The target is the bacterial nucleoid-associated protein F4Y54_00580.

Target sequence: MRRGGGGGQRGRGGAQTGQLAEAQAMLQRAQEELAAKTVEGTAGGGAVRVTMNGEQKVQAIDIEPDVVDPEDVEMLEDLVLAAIHDASERANALQADSLGALTGGLDLPGLGG

Starting minibinder sequence: MTREEMREFFRENEEDLREILRKNPGNLKEFIRALVELIGDLGFDELDPEDRAEFISMAILLMVEAAEEA

This is the structural model for those sequences.
């Protein structure tokens, strides 16, 4: 029976499989932490406000009555799009900070470039 | 209109709102335009400005949530 080289491994819980499971668990925790954080995008000086989480899921939309004008629907359309874009940019920054902290503390194989 | 009346109004028209969302996938401007038209057909002029804004906000959130669900 050979134990020194691991050549008699049974294949269960192999180091390669265990490393993948740990990496998947770490990524899942990071995603859950991002989902719990929110940012707020705005447009029109705050007339439209979009709350988005770190996974870019919209949580709330707040629209001031002054920009809901049936004679100028295009302004409302543009403000909502702009607020969503602003929130998305802020969520991207949140993701980048979380990922940068993770990768900055780890020497990941395959990312040496 | 009270907030309770507005919620009932939204609930009564939710099926129409969802149909508008299904007909205009991936085009937010067309969704918003259709929402304003729907509110006009349902007496938009009778809603206080705050009620109109809240209704639009809830409808847009519903649309975005539906698009995010697989």
């Amino acid at each position: 029976m050979r134990r020194g080289g691991g050549g008699g491994q049974r294949g269960r819980g192999g180091a390669q499989t265990g490393q993948l499971a740990e990496a998947q668990a770490m990524l899942q925790r990071a995603q859950e932490e991002l989902a719990a954080k929110t940012v707020e995008g705005t447009a029109g000086g705050g007339a439209v406000r979009v709350t988005m989480n770190g996974e870019q899921k919209v949580q709330a939309i707040d629209i001031e009555p002054d920009v809901v004008d049936p004679e100028d629907v295009e302004m409302l359309e543009d403000l909502v799009l702009a607020a969503i874009h602003d929130a998305s940019e802020r969520a991207n920054a949140l993701q980048a900070d979380s990922l940068g902290a993770l990768t900055g503390g780890l020497d990941l194989p395959g990312l040496g470039g | 209109m009270t907030r309770e009346e507005m919620r009932e109004f939204f609930r009564e028209n939710e099926e129409d709102l969802r149909e508008i969302l299904r007909k205009n996938p991936g085009n937010l401007k067309e969704f918003i335009r259709a929402l304003v038209e729907l509110i006009g057909d349902l007496g938009f002029d009778e809603l206080d400005p705050e009620d109109r804004a809240e209704f639009i906000s809830m409808a847009i959130l519903l649309m975005v949530e539906a698009a995010e669900e697989a």

Every structure and every effect on binding described here is a computed prediction, plausible perhaps, but never measured.

## K29M and I32A

Binder K29 rests against target E77 and L81 and forms a salt bridge with D78, while binder I32 nestles among target L76, E77 and V80. What do the mutations K29M and I32A do?

The candidate is predicted to bind worse, so the starting design remains the incumbent. Neither new residue keeps a steady contact, and their helix 2 neighbours L28, R33 and V36 lose contacts too. Removing both a charge and hydrophobic bulk probably loosens the whole helix.

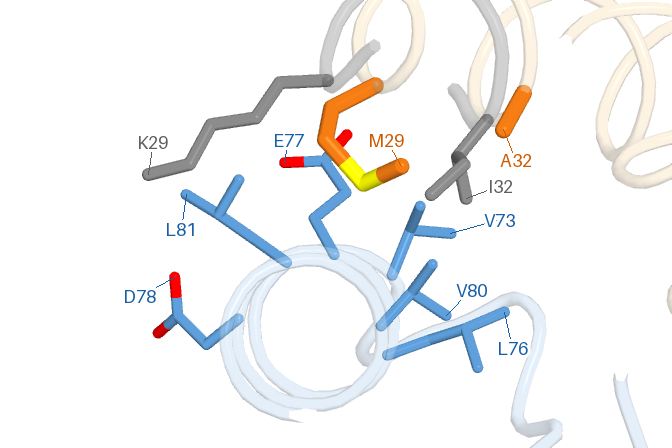
K29M and I32A near target L76, E77, D78, V80 and L81, with old side chains gray, new ones orange and target residues blue. In every panel, a dashed line is a polar contact in that particular model; the discussion ignores those that don't recur across predictions.

## K29H, P49W, R52Y and S57R

In binder helix 3, P49 grazes target P65, R52 grazes target V68, and S57 hydrogen-bonds to the backbone of target I63. What if P49W, R52Y and S57R accompany K29H at the salt bridge?

Predicted binding is far worse, and the binder cannot be placed reliably. Histidine, being mostly neutral, may replace lysine poorly, but any of the four mutations could contribute.

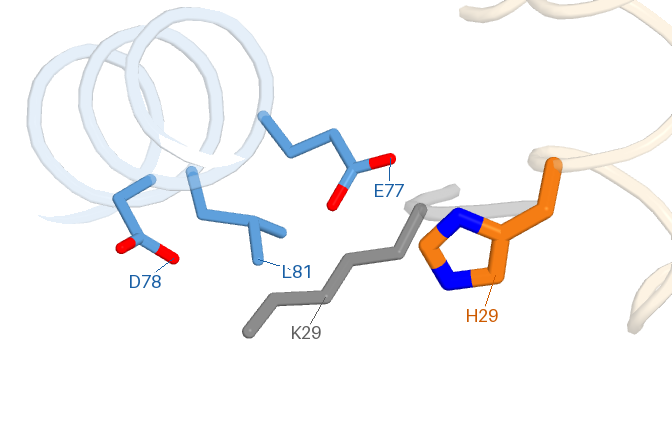
K29H, laid onto the earlier pose, beside target E77, D78 and L81.

## K29L and A53Y

The binder's small A53 lies against target P65. How does A53Y fare alongside K29L, which removes the charge facing target D78?

The pair is predicted to impair binding severely, and no dependable complex emerges. Leucine cannot form a salt bridge, and tyrosine may need more room than the proline allows.

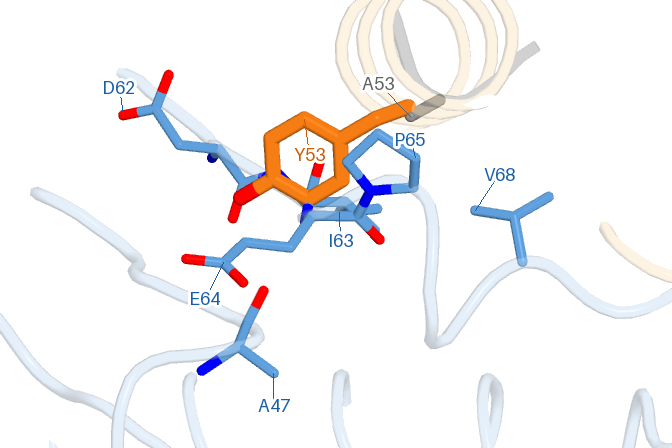
A53Y, laid onto the earlier pose, near target I63, E64, P65 and V68.

## F44N and A53L

What about leucine facing target P65? A53L comes with F44N, at a binder loop position that has no steady target contact.

This candidate is also predicted to bind far worse, with its placement uncertain. Crowding at position 53 is plausible, though the loop mutation could affect the binder's own fold.

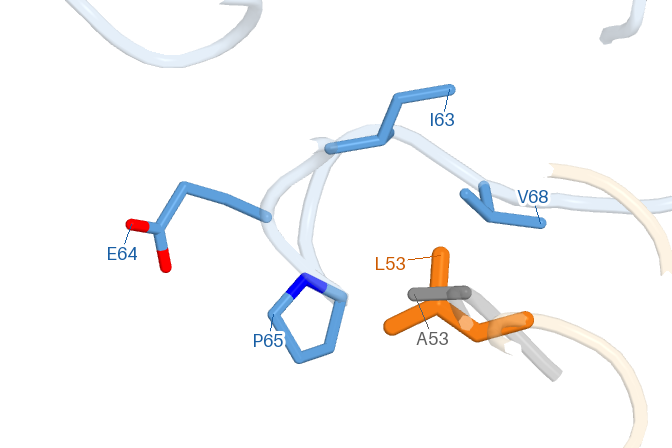
A53L beside target I63, E64, P65 and V68.

## F44N and S57I

Suppose the same loop mutation, F44N, joins S57I. What follows when the serine bonded to the backbone of target I63 becomes isoleucine?

Binding is predicted to be much worse, and there is no reliable arrangement to inspect. Isoleucine's branched side chain may not fit so close to the target strand, although F44N again clouds the cause.

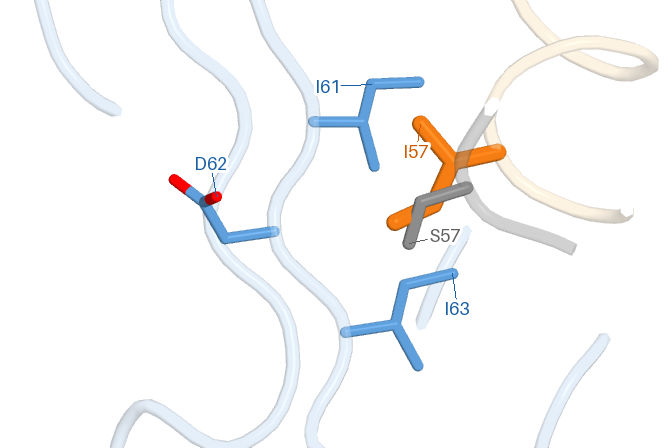
S57I beside target I61, D62 and I63.

## I32V and S57E

I32V trims one carbon from the side chain touching target L76, E77 and V80, and S57E puts an acid where serine meets the backbone of target I63. Which way does binding move?

It is predicted to worsen, and the new contacts are uncertain. Valine may underfill the hydrophobic patch, while glutamate would be costly to bury against a strand.

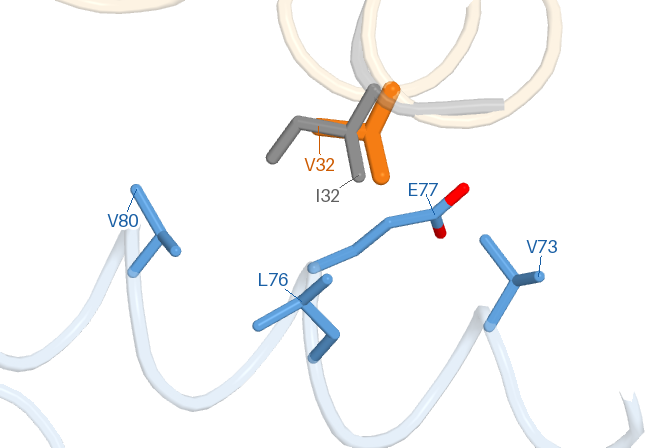
I32V among target V73, L76, E77 and V80.

## F44Y, E50L, R52Q and A53V

Binder E50 and A53 both lean on target P65, binder R52 brushes target V68, and binder F44 has no regular partner on the target. What comes of F44Y, E50L, R52Q and A53V?

Together they are predicted to impair binding greatly, leaving no well-defined complex. Even valine may be too large at position 53, but four simultaneous mutations cannot establish that.

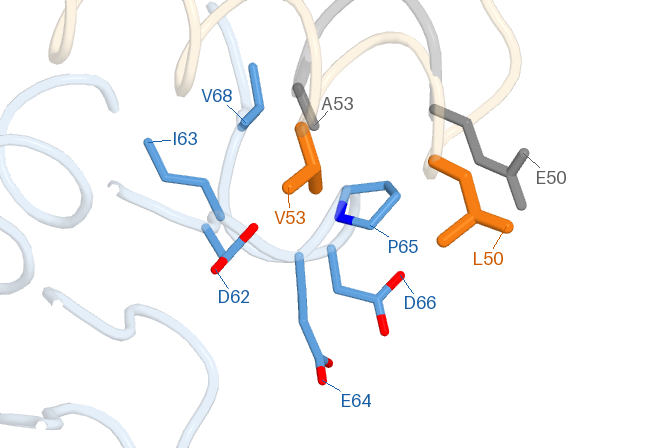
A53V and E50L, laid onto the earlier pose, around target I63, E64, P65 and D66.

## K29R and A34D

Binder K29 touches target E77 and L81 and pairs with D78, whereas binder A34 makes no steady contact. What should we expect from K29R with A34D?

This candidate is predicted to bind better and becomes the incumbent. R29 keeps the packing and now forms salt bridges with both E77 and D78 of the target, while D34 stays out of contact. Arginine's broad charged group, able to span two acids, is the likely reason, though it is not tested alone.

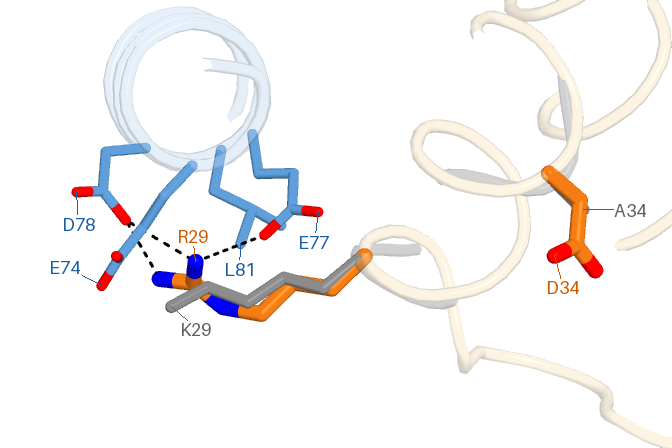
K29R and A34D with target E74, E77, D78 and L81.

## R33K and A53Y

Binder R33 also forms a salt bridge with target E77. How does R33K, which keeps the charge, combine with A53Y opposite target P65?

The prediction is for much worse binding, without a trustworthy placement. Both candidates carrying Y53 behave this way, which casts suspicion on the ring without clearing the shorter lysine.

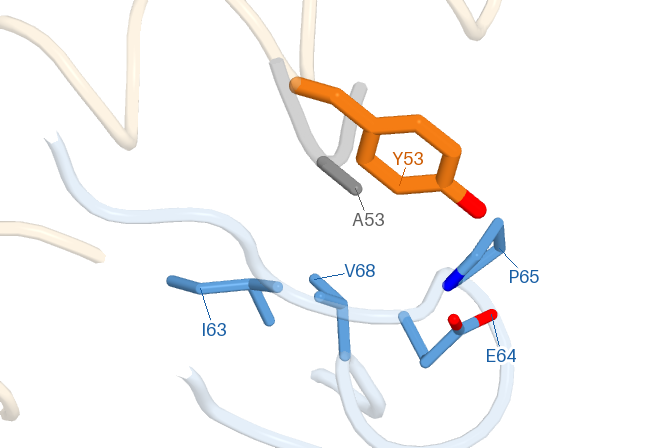
A53Y beside target I63, E64, P65 and V68.

## R29E, P49A, S57G and L61R

In the incumbent, R29 pairs with target E77 and D78, P49 skims target P65, S57 bonds to the target backbone at I61 and I63, and L61 touches target V58. What do R29E, P49A, S57G and L61R bring?

They are predicted to impair binding sharply, and the binder's position becomes uncertain. E29 would probably repel the two acids, R61 would put charge on a hydrophobic contact, and glycine may weaken the helix.

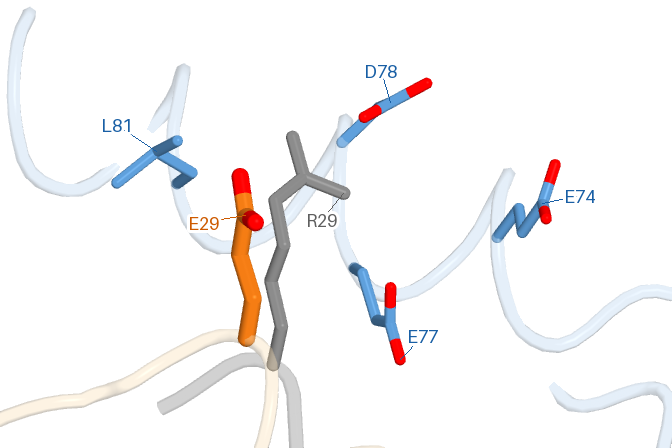
R29E facing target E74, E77, D78 and L81.

## R7E, L38F, L47M and E65Q

None of binder R7, L38, L47 and E65 touches the target consistently. What, then, is the effect of R7E, L38F, L47M and E65Q?

The candidate is predicted to bind far better, and all four mutations pass into the new incumbent. Only Q65, in helix 3, gains a contact, a hydrogen bond to the backbone of target V58. Glutamine can donate such a bond where charged glutamate cannot, which may explain part of the gain. The other three could act through the binder's fold.

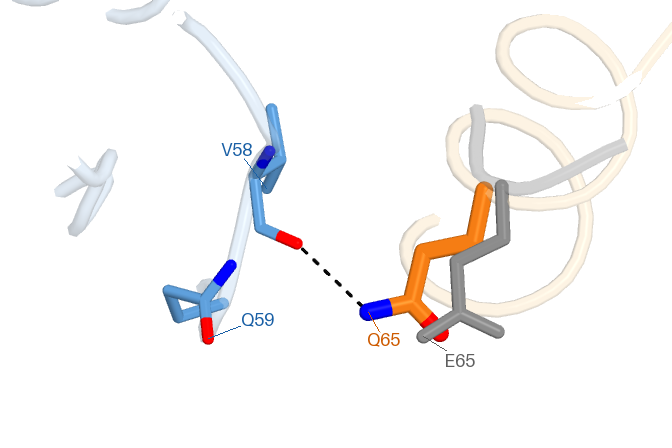
E65Q beside target V58 and Q59.

## I32W and I60L

Binder I32 covers target L76, E77 and V80, and binder I60 meets target I61 and V80. Both stay hydrophobic under I32W and I60L, so what happens?

Predicted binding becomes far worse. W32 now lies against target V73 and L76, and L60 makes only glancing contacts. Binder L28 and R29 lose target L81, and the bridge to target D78 breaks, although binder L28 picks up target E77 and binder E68 gains packing against target V58. The large ring probably pushes helix 2 out of position.

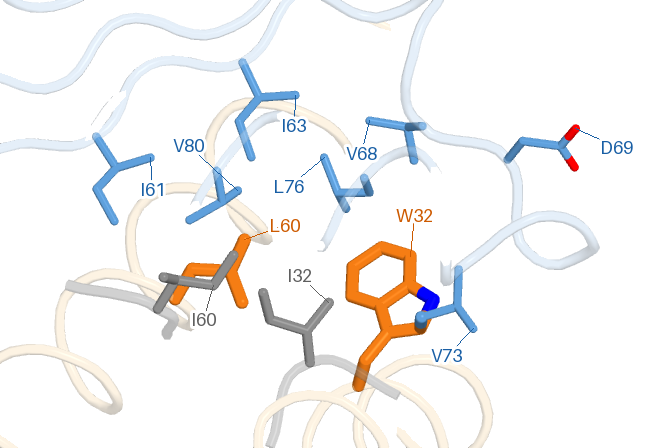
I32W and I60L among target I61, I63, V73, L76 and V80.

## L17I and F44G

Binder L17 lies in helix 1 and F44 in a loop, neither in steady contact with the target. Where do L17I and F44G take us?

They are predicted to improve binding, and this candidate takes over as incumbent. Neither new residue engages the target, but binder R52 settles against target V68 as binder P49 eases off target P65. The loop may let helix 3 shift, though the contacts do not clearly explain the gain.

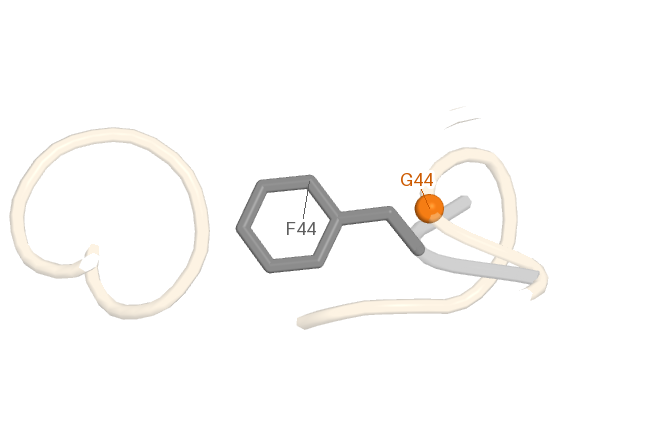
F44G, with no target residue near enough to be drawn.

## I60Q and L61K

Binder I60 sits against target I61 and V80, and binder L61 now lies along the target strand from V58 to I61. How do the polar replacements I60Q and L61K fare?

Much worse binding is predicted, with no convincing placement. This surface is largely hydrophobic, so an amide and a charge would probably give up water and get little in return.

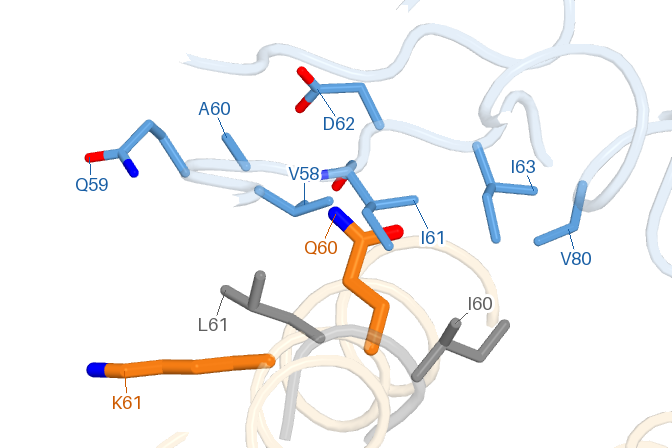
I60Q and L61K, laid onto the earlier pose, near target V58 through I63 and V80.

## I56M and S57A

Binder I56 touches target V68, while binder S57 by now only brushes target I61 and I63. What is the result of I56M with S57A?

Predicted binding is about the same, and the incumbent stays. M56 contacts target L76 instead, and A57 fits against target I61 and I63. The serine hydroxyl seems dispensable here, suggesting that position 57 mainly needs a small side chain.

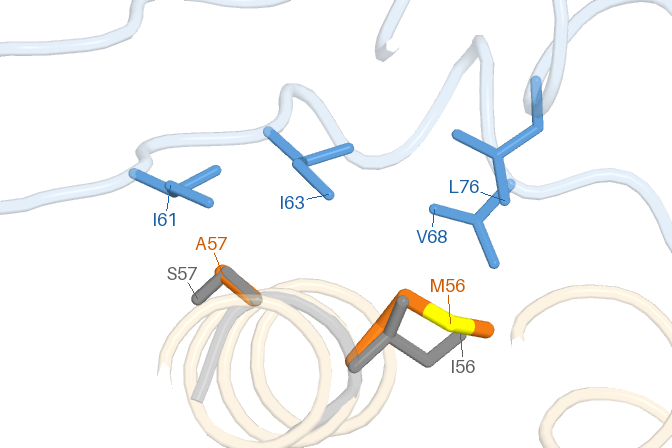
I56M and S57A with target I61, I63, V68 and L76.

## R29K, V36A, Q65E and E68Q

Binder R29 bridges target E77 and D78, and binder V36 touches target P70 and V73. Binder Q65 and E68 both bond to the backbone of target V58, with E68 also resting on target K57. What do R29K, V36A, Q65E and E68Q add up to?

The candidate is predicted to bind worse. K29 keeps only its packing against target E77, A36 scarcely reaches target V73, and E65 loses the hydrogen bond. Q68 adds a backbone bond to target Q56 and binder L28 gains target V80, apparently too little to compensate.

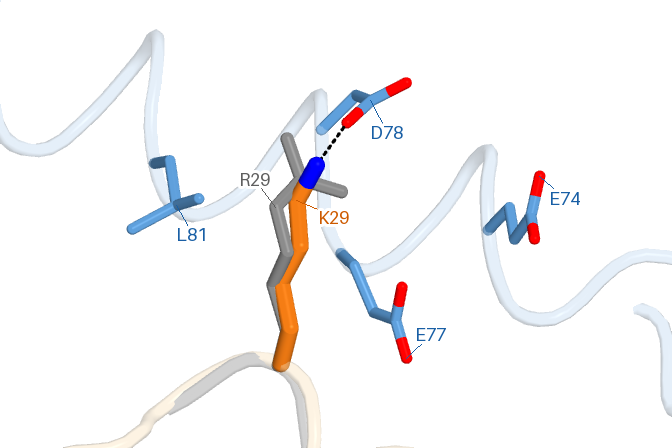
R29K beside target E74, E77, D78 and L81.

## R29Q, P49F, A53S and Q65F

Recall the binder's R29 at the two target acids, its P49 and A53 by target P65, and its Q65 bonded to target V58. What would R29Q, P49F, A53S and Q65F do?

They are predicted to impair binding heavily. Q29 hydrogen-bonds to target D78 but makes no salt bridge, F65 hardly meets target V58, and binder R52 leaves target V68. F49 and S53 both contact target P65, and S53 bonds to the backbone of target I63, yet the losses probably outweigh these contacts.

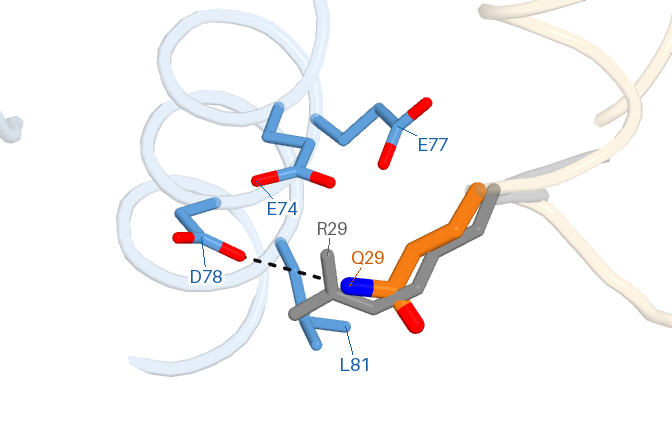
R29Q beside target E74, E77, D78 and L81.

## A53I and I56V

A53I enlarges the binder residue against target P65, while I56V shrinks the one against target V68. How does this redistribution of bulk turn out?

The candidate is predicted to bind far worse and cannot be positioned with confidence. As with the other enlargements at position 53, crowding is a reasonable guess.

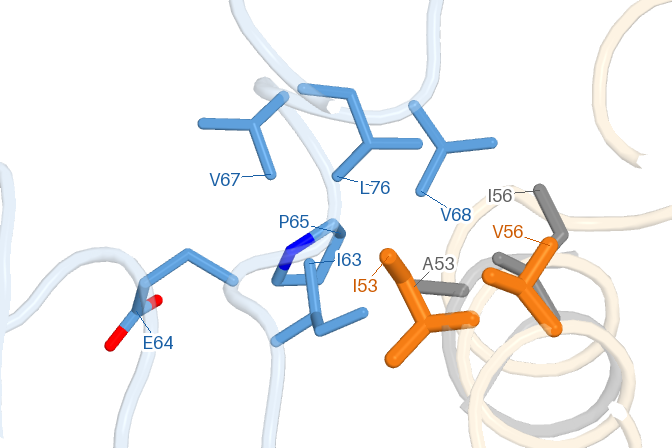
A53I and I56V near target I63, P65, V68 and L76.

## What does this target want?

The best design is the incumbent carrying R7E, L17I, K29R, A34D, L38F, F44G, L47M and E65Q. It is predicted to bind far better than the start, with a confidently modelled interface.

Final sequence: MTREEMEEFFRENEEDIREILRKNPGNLREFIRDLVEFIGDLGGDEMDPEDRAEFISMAILLMVQAAEEA

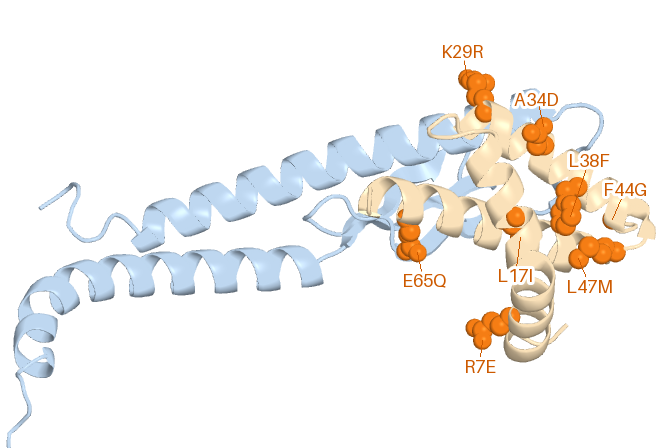
The whole final complex, with the target pale blue, the binder pale orange and side chains that differ from the start as orange spheres.

On binder helix 2, the predictions favor positive charge beside well-fitted hydrophobic residues. Arginines at 29 and 33 meet the acidic patch of target E77 and D78, while binder L28, I32 and V36 cover the target from P70 to L81.

On helix 3, they favor hydrophobic side chains at 56, 60, 61 and 64, facing target V58, I61, V68 and V80. Small residues suit the close approaches, with alanine at 53 and serine or alanine at 57. Binder Q65 and E68 supply hydrogen bonds to the backbone of target V58.

The predictions argue against losing the positive charge at binder position 29, resizing I32, adding bulk at 53 or 57, making 60 and 61 polar, or giving up glutamine at 65. Because every candidate combines mutations, each of these preferences remains an inference.